# Reading a minibinder's interface with Entamoeba ADP-ribosylation factor

A phenylalanine ends the target chain, and side chains from two binder helices gather around it. The target is ADP-ribosylation factor from Entamoeba, and the binder is a three-helix protein of 89 residues. All structures and binding changes here are computed predictions, not experimental observations.

Target sequence: MFSLAKEVVSLCKKKPNPSLKIMIVGIDGAGKTHFEEYFGSIIGHIPLQEVYEMTTIGVNTKVIQYGGFELSLWDIGGTASFRNVWKRYLNESNCIIYCIDSSNEQRLNEAYDAFTEFKRSDNKDLPVCFVLTKSDQLHPTVDLSVKSFITTQSCVSSIKYFSIKTAHNEIPQVEDIADWCIQHALF

Starting binder sequence: GEEEKRRREEAREEVKRKFKPKMDKYLSKIFEKGDREVRNEAHDVASDFQRAAMLYMDTPPSNTKLRKAILEGIKEMVDEVEKIADKLN

The predicted pose of the binder on its target:
Amino acid sequence: MFSLAKEVVSLCKKKPNPSLKIMIVGIDGAGKTHFEEYFGSIIGHIPLQEVYEMTTIGVNTKVIQYGGFELSLWDIGGTASFRNVWKRYLNESNCIIYCIDSSNEQRLNEAYDAFTEFKRSDNKDLPVCFVLTKSDQLHPTVDLSVKSFITTQSCVSSIKYFSIKTAHNEIPQVEDIADWCIQHALF
Amino acid sequence: GEEEKRRREEAREEVKRKFKPKMDKYLSKIFEKGDREVRNEAHDVASDFQRAAMLYMDTPPSNTKLRKAILEGIKEMVDEVEKIADKLN
Repeated sequence: MFSLAKEVVSLCKKKPNPSLKIMIVGIDGAGKTHFEEYFGSIIGHIPLQEVYEMTTIGVNTKVIQYGGFELSLWDIGGTASFRNVWKRYLNESNCIIYCIDSSNEQRLNEAYDAFTEFKRSDNKDLPVCFVLTKSDQLHPTVDLSVKSFITTQSCVSSIKYFSIKTAHNEIPQVEDIADWCIQHALF
Repeated sequence: GEEEKRRREEAREEVKRKFKPKMDKYLSKIFEKGDREVRNEAHDVASDFQRAAMLYMDTPPSNTKLRKAILEGIKEMVDEVEKIADKLN
């Protein structure tokens, strides 16, 4: 005789991988598309594609299988006129990745303001992972500024940051980002 | 409908309240200290946890016997993650 609880566990193992939706947002030029392609290549085993300098205009989606989950990556355009659209995706999302170009000190306050405005609409208190792109070009004042900004986000229950370089070879870092997102996007 | 959405959200919050603190505690330890094999083991259980939570949300409140069984299954999954995390001490 087995318990009904054990039958439930068995049935769960037969179902498809559960889906988690991850928003990837940030102002234009923050490296979102390059991060998404690199993430997909490493985590999803998708061949890297050549990525030219371009701003995501609308919403690009990529679906990968990782860690027993189907990760739906939603790269949403970051131009000033499109930033008001980000909030429309909050209710469908489980996690936010916010990209900040750590090589561009002149636009840090713009990136902070865009995040702050966007996060005001988050009624679910979604987990936030900050990804500091181009960290191989990081200025020391940028590092302190970003850390200071992140500490002011005390209203976010689950918050983390990672610094990534321009290079394509940071497999352990990308897996850590994915693992963090999975853990904190769970119920 | 709107009533169904509300009931699903209440079920979601119940699972979060009962199990998320322990899951977060154990998974944090595993993803900080564990090697790839240990992390993969935890991923398998975390995926089952998510599926069980979704099943709970989809089960009508009137089916109290099945709802109780699902919560017991979720607890077993949390206990399994705890065992994985305990191997790291």

Each step mutates the binder, starting from the best design so far, and is judged against that design.

## Step 1

Q: Binder Arg36, in helix 2, forms salt bridges with target Glu175 and Asp179. Is predicted binding worse or better with Arg36→Phe?

A: Far worse, and the mutation is dropped. The variant cannot be placed reliably on the target. A likely reason is that an uncharged ring cannot pair with these acidic side chains.

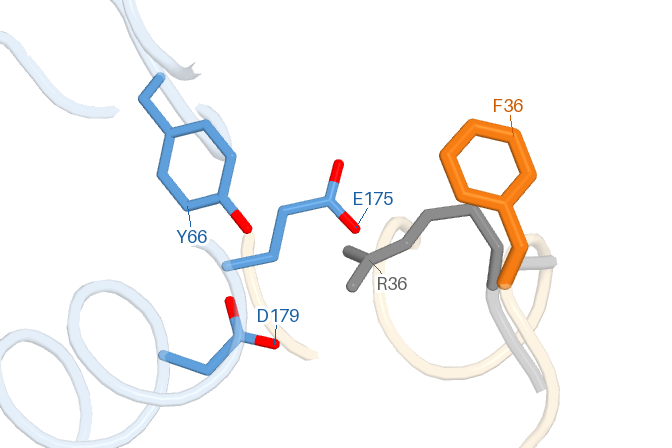
Arg36→Phe laid onto the earlier pose, with the old side chain gray, the new one orange, and target Tyr66, Glu175 and Asp179 blue. In every panel, a dashed line is a polar contact in that particular model; a bond that most other predictions lack is treated as absent in the text.

## Step 2

Q: Binder Gln50, in helix 2, rests against target Pro18, Phe69, Leu186 and Phe187. How would you characterise the outcome of Gln50→Asn?

A: Predicted binding is impaired, so glutamine stays. Asparagine keeps target Pro18 and Phe69 but loses Leu186 and Phe187. The amide is the same, so the shorter reach is probably responsible.

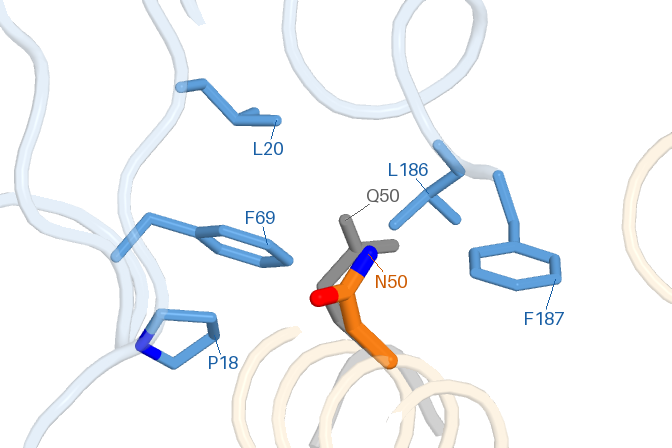
Gln50→Asn with target Pro18, Phe69, Leu186 and Phe187.

## Step 3

Q: Binder Ala46, in helix 2, touches target Phe69, while Met77, in helix 3, touches target Val9. What do Ala46→Arg and Met77→Ala do to the strength of the complex?

A: They are predicted to weaken it greatly, and both are discarded. No dependable binding arrangement emerges. Arginine may crowd a nonpolar spot and alanine may leave a gap, but their effects cannot be separated.

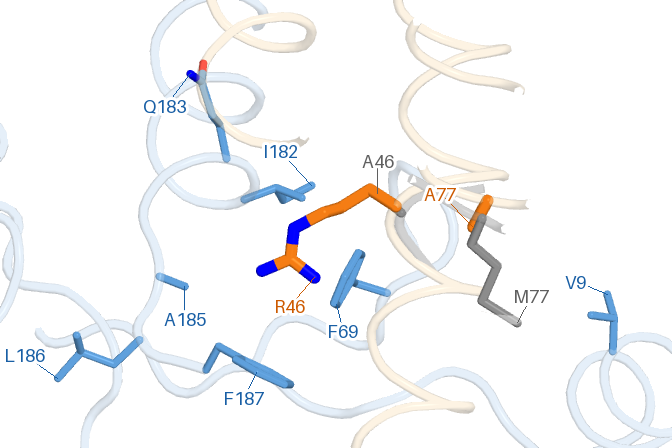
Ala46→Arg and Met77→Ala with target Val9, Phe69, Ile182 and Leu186.

## Step 4

Q: Binder Arg51, in helix 2, hydrogen-bonds to the backbone of target Cys12 and Pro16 and lies against Cys12, Lys15 and Pro18. Binder Gly73, in helix 3, grazes target Ala5 and Val9. Is binding worse or better with Arg51→Asp and Gly73→Met?

A: Far worse in the prediction, so neither is kept. Aspartate only brushes target Pro18. Methionine settles against target Ala5 and Val9, but the binder shifts and its Ile70 leaves target Val8. Lost loop contacts, added bulk or both could be to blame.

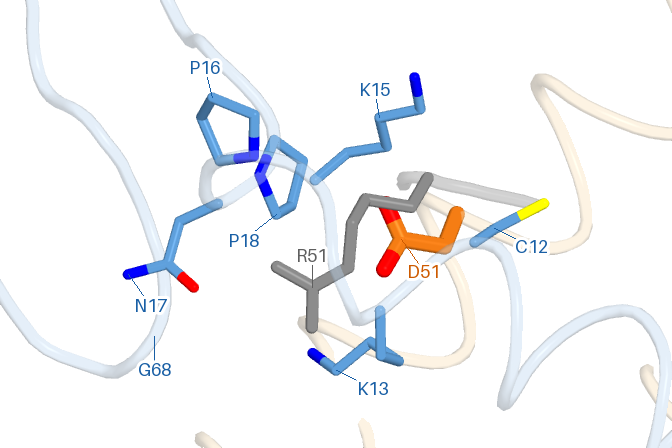
Arg51→Asp with target Cys12, Lys15, Pro16 and Pro18.

## Step 5

Q: Binder His43, in helix 2, contacts target Tyr66 and Gly67 and hydrogen-bonds to Asp179. What is the binding outcome of His43→Phe?

A: Predicted binding is greatly improved, making this the best design so far. Phenylalanine lies against target Asp179 and Ile182. Binder Phe31 gains target Asp176 and Trp180, while it and binder Asp24 lose their contacts with target Gln183. Covering the nonpolar isoleucine seems worth more than histidine's hydrogen bond.

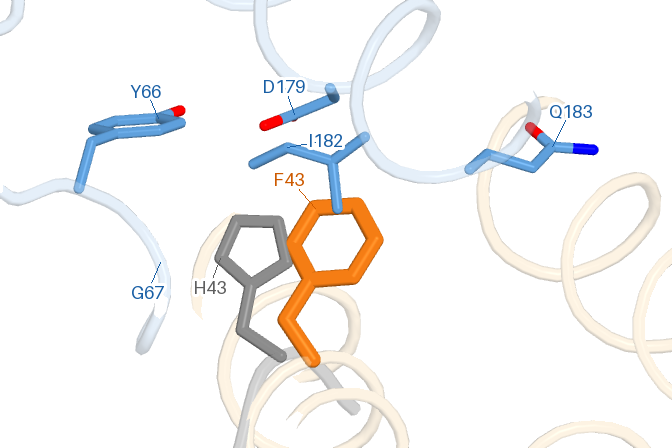
His43→Phe with target Tyr66, Gly67, Asp179 and Ile182.

## Step 6

Q: Binder Lys20, in helix 1, hydrogen-bonds to the backbone of target Leu186. Binder Arg36 now bonds to target Tyr66 as well as Glu175 and Asp179. What do Lys20→Arg and Arg36→Lys do to the complex?

A: They sharply weaken the modelled binding and are dropped. The new arginine only skims target Gln183 through Leu186, and the lysine finds no lasting partner. The binder moves, costing its Val15, Ser28 and Phe31 contacts. Both mutations conserve charge, which suggests that side-chain shape matters too.

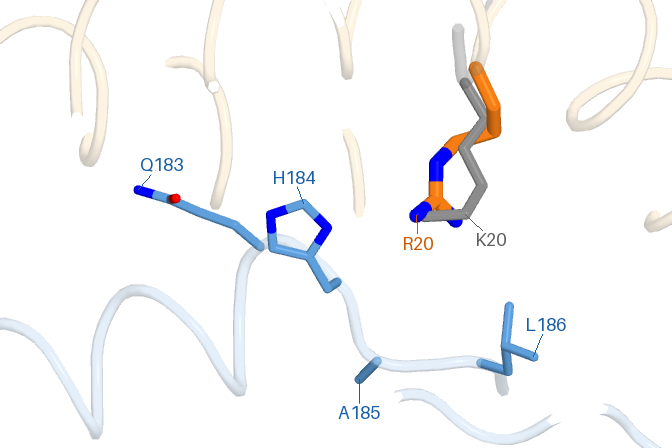
Lys20→Arg with target Gln183, His184, Ala185 and Leu186.

## Step 7

Q: Binder Arg36 links target Tyr66, Glu175 and Asp179. Is binding worse or better with Arg36→Lys alone?

A: Predicted binding is worse, so arginine stays. Lysine makes only glancing contact with target Glu175. Arginine's longer, forked side chain probably bridges partners that lysine cannot. The larger loss in step 6 suggests that Lys20→Arg adds harm in that pairing.

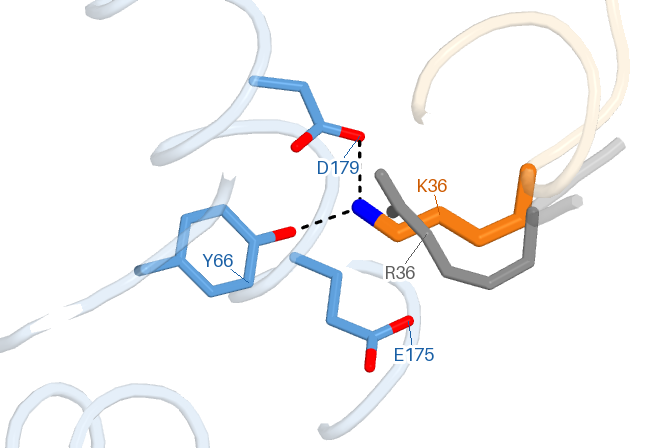
Arg36→Lys with target Tyr66, Glu175 and Asp179.

## Step 8

Q: In binder helix 2, Ser47 fits against target Pro18, Gly68 and Phe69 and hydrogen-bonds to the Gly68 backbone. Binder Leu55 has no consistent target contact. How would you characterise the outcome of Ser47→His with Leu55→Met?

A: Computed binding is impaired, and neither is retained. Histidine keeps the same neighbours without the hydrogen bond, and methionine reaches target Leu11. A ring may fit poorly so close to the target's loops, though neither mutation is tested alone.

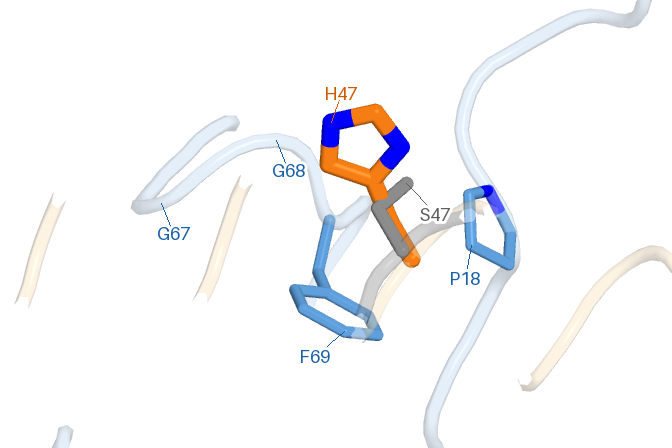
Ser47→His with target Pro18, Gly68 and Phe69.

## Step 9

Q: Binder Phe43 sits against target Asp179 and Ile182. What does Phe43→Tyr do to the strength of the complex?

A: Nothing notable is predicted, so phenylalanine remains. Tyrosine contacts target Gly67, Asp179 and Gln183. It hydrogen-bonds to Gln183 while binder Ser28 stops doing so, an exchange that may roughly cancel out.

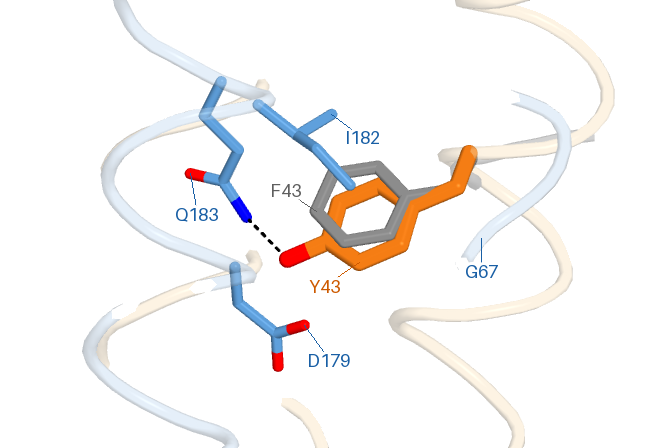
Phe43→Tyr with target Gly67, Asp179, Ile182 and Gln183.

## Step 10

Q: Binder Phe19, in helix 1, makes no sustained target contact, and Phe49, in helix 2, hardly meets target Phe187. Is binding worse or better with Phe19→Tyr and Phe49→Ala?

A: Better by prediction, and both carry forward. Binder Ala49 and Met23 now press against target Phe187, which the tyrosine just brushes. Binder Lys20 gains a hydrogen bond to the backbone of target His184, although binder Phe31 loses target Trp180. Removing a bulky ring may let the target's last residue settle in, but the gain belongs to the pair.

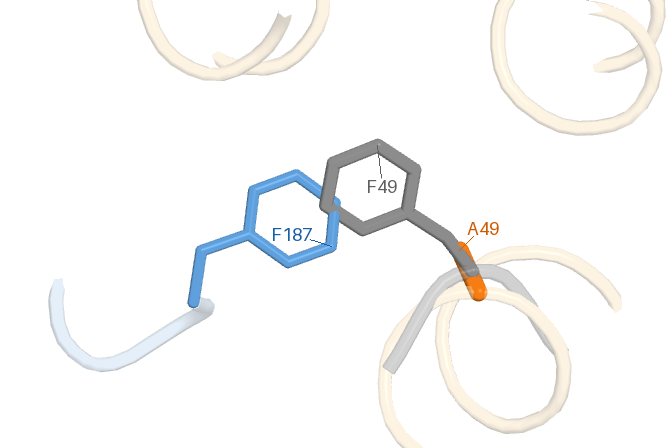
Phe49→Ala with target Phe187.

## Step 11

Q: In binder helix 2, Phe43 now touches target Gly67, Asp179 and Ile182, and binder Asp48 lies against target Lys13. What is the binding outcome of Phe43→Leu with Asp48→Val?

A: Predicted binding is improved, and both join the best design so far. Leucine keeps target Gly67 and Ile182, and valine keeps Lys13. Binder Lys20 and Arg51 gain hydrogen bonds to the backbone of target Gln183 and Lys13 respectively, and binder Lys65 reaches target Leu4. Binder Ser47 loses its hydrogen bond. Together, these compact nonpolar side chains may seat the helix better.

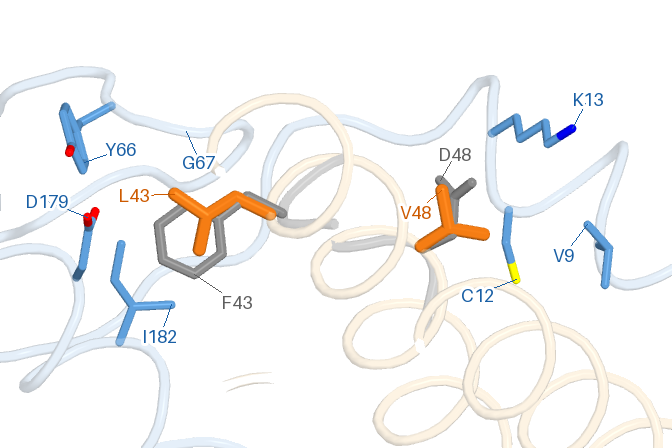
Phe43→Leu and Asp48→Val with target Lys13, Gly67, Asp179 and Ile182.

## Step 12

Q: Binder Ser28, in helix 1, hydrogen-bonds to target Gln183, and binder Ala52, in helix 2, grazes target Cys12. What do Ser28→Leu and Ala52→Val do to the complex?

A: Its computed strength hardly moves, so neither is adopted. Valine meets target Val9 and Cys12, while leucine only skims Gln183. Binder Ser47 and Met54 lose target Pro18. The added packing plausibly offsets the losses.

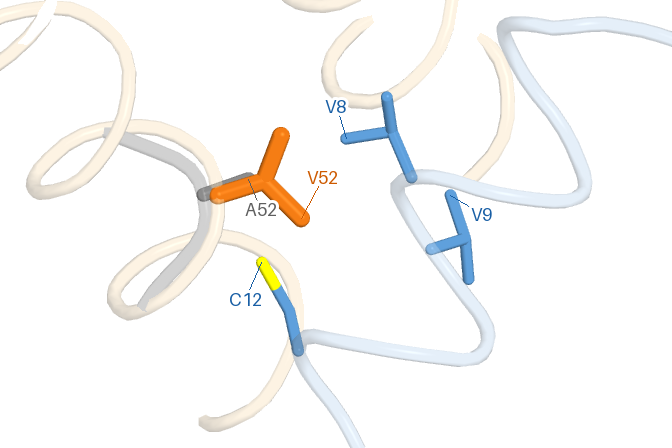
Ala52→Val with target Val8, Val9 and Cys12.

## Step 13

Q: Binder Val48 contacts target Lys13, and binder Met77 contacts target Val9. Is binding worse or better with Val48→Trp and Met77→Ile?

A: Neither; predicted binding is about the same, and the pair is set aside. Tryptophan covers target Cys12 and Lys13, and isoleucine keeps Val9. Binder Arg39 loses its salt bridge to target Asp179, and binder Gln50 and Arg51 give up hydrogen bonds, perhaps cancelling any benefit from the larger ring.

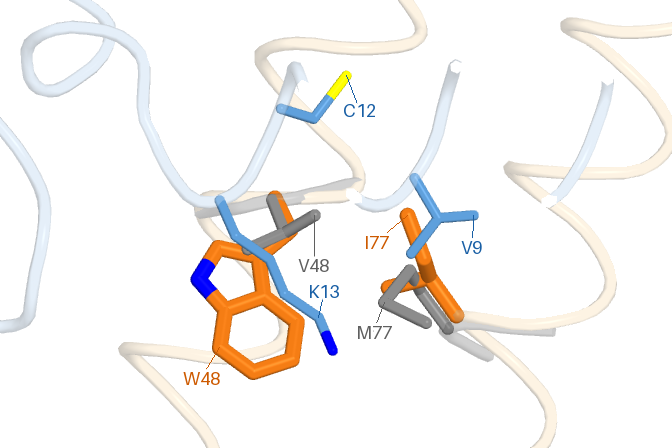
Val48→Trp and Met77→Ile with target Val9, Cys12 and Lys13.

## Step 14

Q: Binder Arg12, in helix 1, lies against target Phe187, and binder Gln50 against target Pro18, Phe69 and Leu186. Both hydrogen-bond to the Phe187 backbone. How would you characterise the outcome of Arg12→Met with Gln50→Phe?

A: Modelled binding is essentially unchanged, and neither is kept. Methionine still touches target Phe187, while phenylalanine spans target Pro18, Leu20, Phe69, Leu186 and Phe187. Nonpolar contact may substitute for the lost hydrogen bonds, consistent with reach mattering at binder position 50.

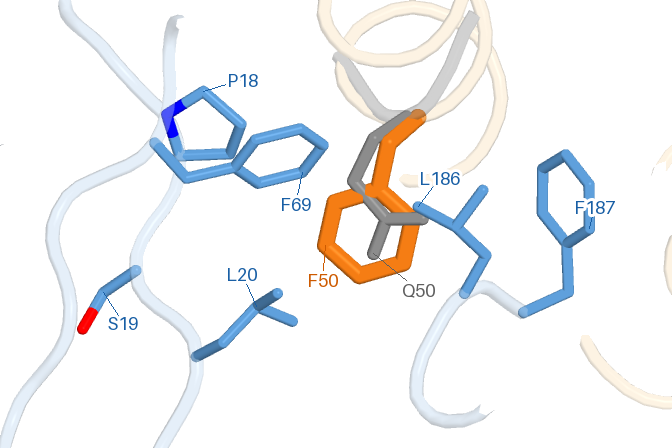
Gln50→Phe with target Pro18, Leu20, Phe69, Leu186 and Phe187.

## Step 15

Q: Binder Asp44, in helix 2, brushes target Gly67. Binder Arg51 lies along target Cys12, Lys15 and Pro18, hydrogen-bonding to Asn17 and the backbone of Cys12 and Lys13. What do Asp44→Glu and Arg51→His do to the strength of the complex?

A: Nothing notable in the prediction, so both are left behind. Glutamate bonds to the backbone of target Gly68. Histidine preserves arginine's packing and bonds to the backbone of target Pro16. Covering this loop may matter more than carrying a positive charge.

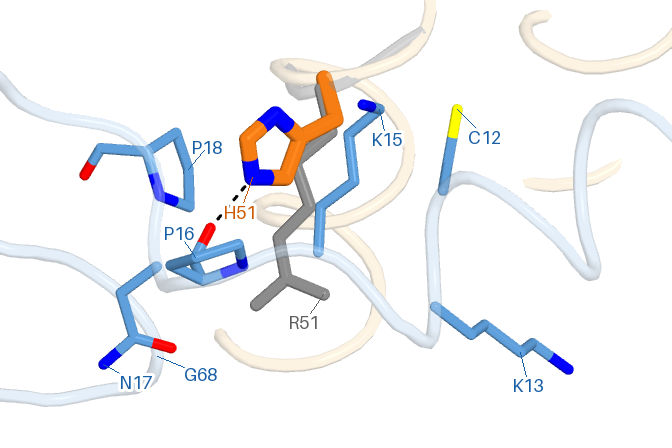
Arg51→His with target Cys12, Lys15, Pro16 and Pro18.

## Step 16

Q: In binder helix 1, Lys16 touches target Phe187 and Leu27 touches target Gln183. Is binding worse or better with Lys16→Met and Leu27→Phe?

A: Neither; expected binding is much the same, and the best design so far stands. Each replacement keeps its partner. Binder Tyr19 and Lys20 gain packing while binder Ser28 and Gln50 lose hydrogen bonds, apparently an even trade.

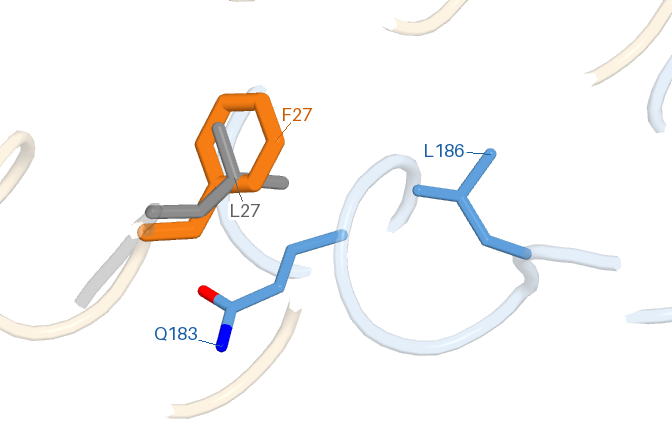
Leu27→Phe with target Gln183 and Leu186.

## Step 17

Q: Binder Asp44 lightly touches target Gly67, and binder Ala69, in helix 3, rests on target Leu4. What is the binding outcome of Asp44→Ser with Ala69→Glu?

A: Predicted binding is about unchanged, and neither carries forward. Serine remains marginal beside target Gly67. Glutamate keeps target Leu4 and hydrogen-bonds to the Ala5 backbone, while binder Lys65 loses Leu4. These positions seem fairly tolerant.

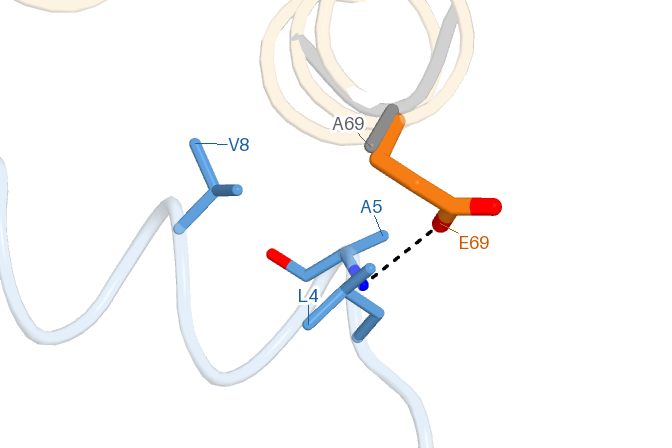
Ala69→Glu with target Leu4, Ala5 and Val8.

## The resulting design

The best design overall comes from step 11 and is predicted to bind far better than the start. It carries Phe19→Tyr, His43→Leu, Asp48→Val and Phe49→Ala.

Final binder sequence: GEEEKRRREEAREEVKRKYKPKMDKYLSKIFEKGDREVRNEALDVASVAQRAAMLYMDTPPSNTKLRKAILEGIKEMVDEVEKIADKLN

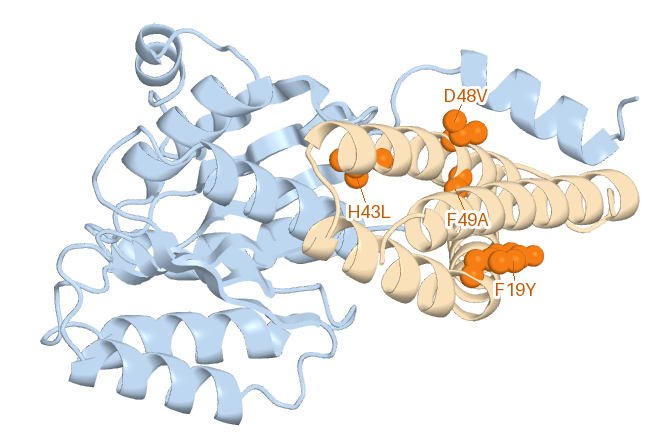
The final complex, with the target pale blue, the binder pale orange and side chains that differ from the start as orange spheres.

## What this target wants

The predictions favor a snug pocket for target Phe187, lined by binder positions 12, 15, 16, 23, 49 and 53. Alanine at 49 helps when paired with tyrosine at 19. Nearby, binder Lys20 holds the target's backbone, and position 50 needs enough reach to meet target Leu186 and Phe187, as glutamine or phenylalanine provides.

Along binder helix 2, they favor arginine at 36 for target Glu175 and Asp179, with binder Arg39 also serving this acidic patch. Position 43 prefers a largely hydrophobic side chain, and does best as leucine alongside valine at 48. Position 51 suits a side chain that covers the target from Cys12 to Pro18. Binder helix 3 adds nonpolar contact with target Leu4, Val8 and Val9.

The clearest things to avoid in the binder are phenylalanine or lysine at 36 and asparagine at 50. Paired mutations also cast doubt on arginine at 20 or 46, histidine at 47, aspartate at 51, methionine at 55 or 73, and alanine at 77. Larger side chains that gain packing while hydrogen bonds are lost elsewhere tend to bring no predicted benefit.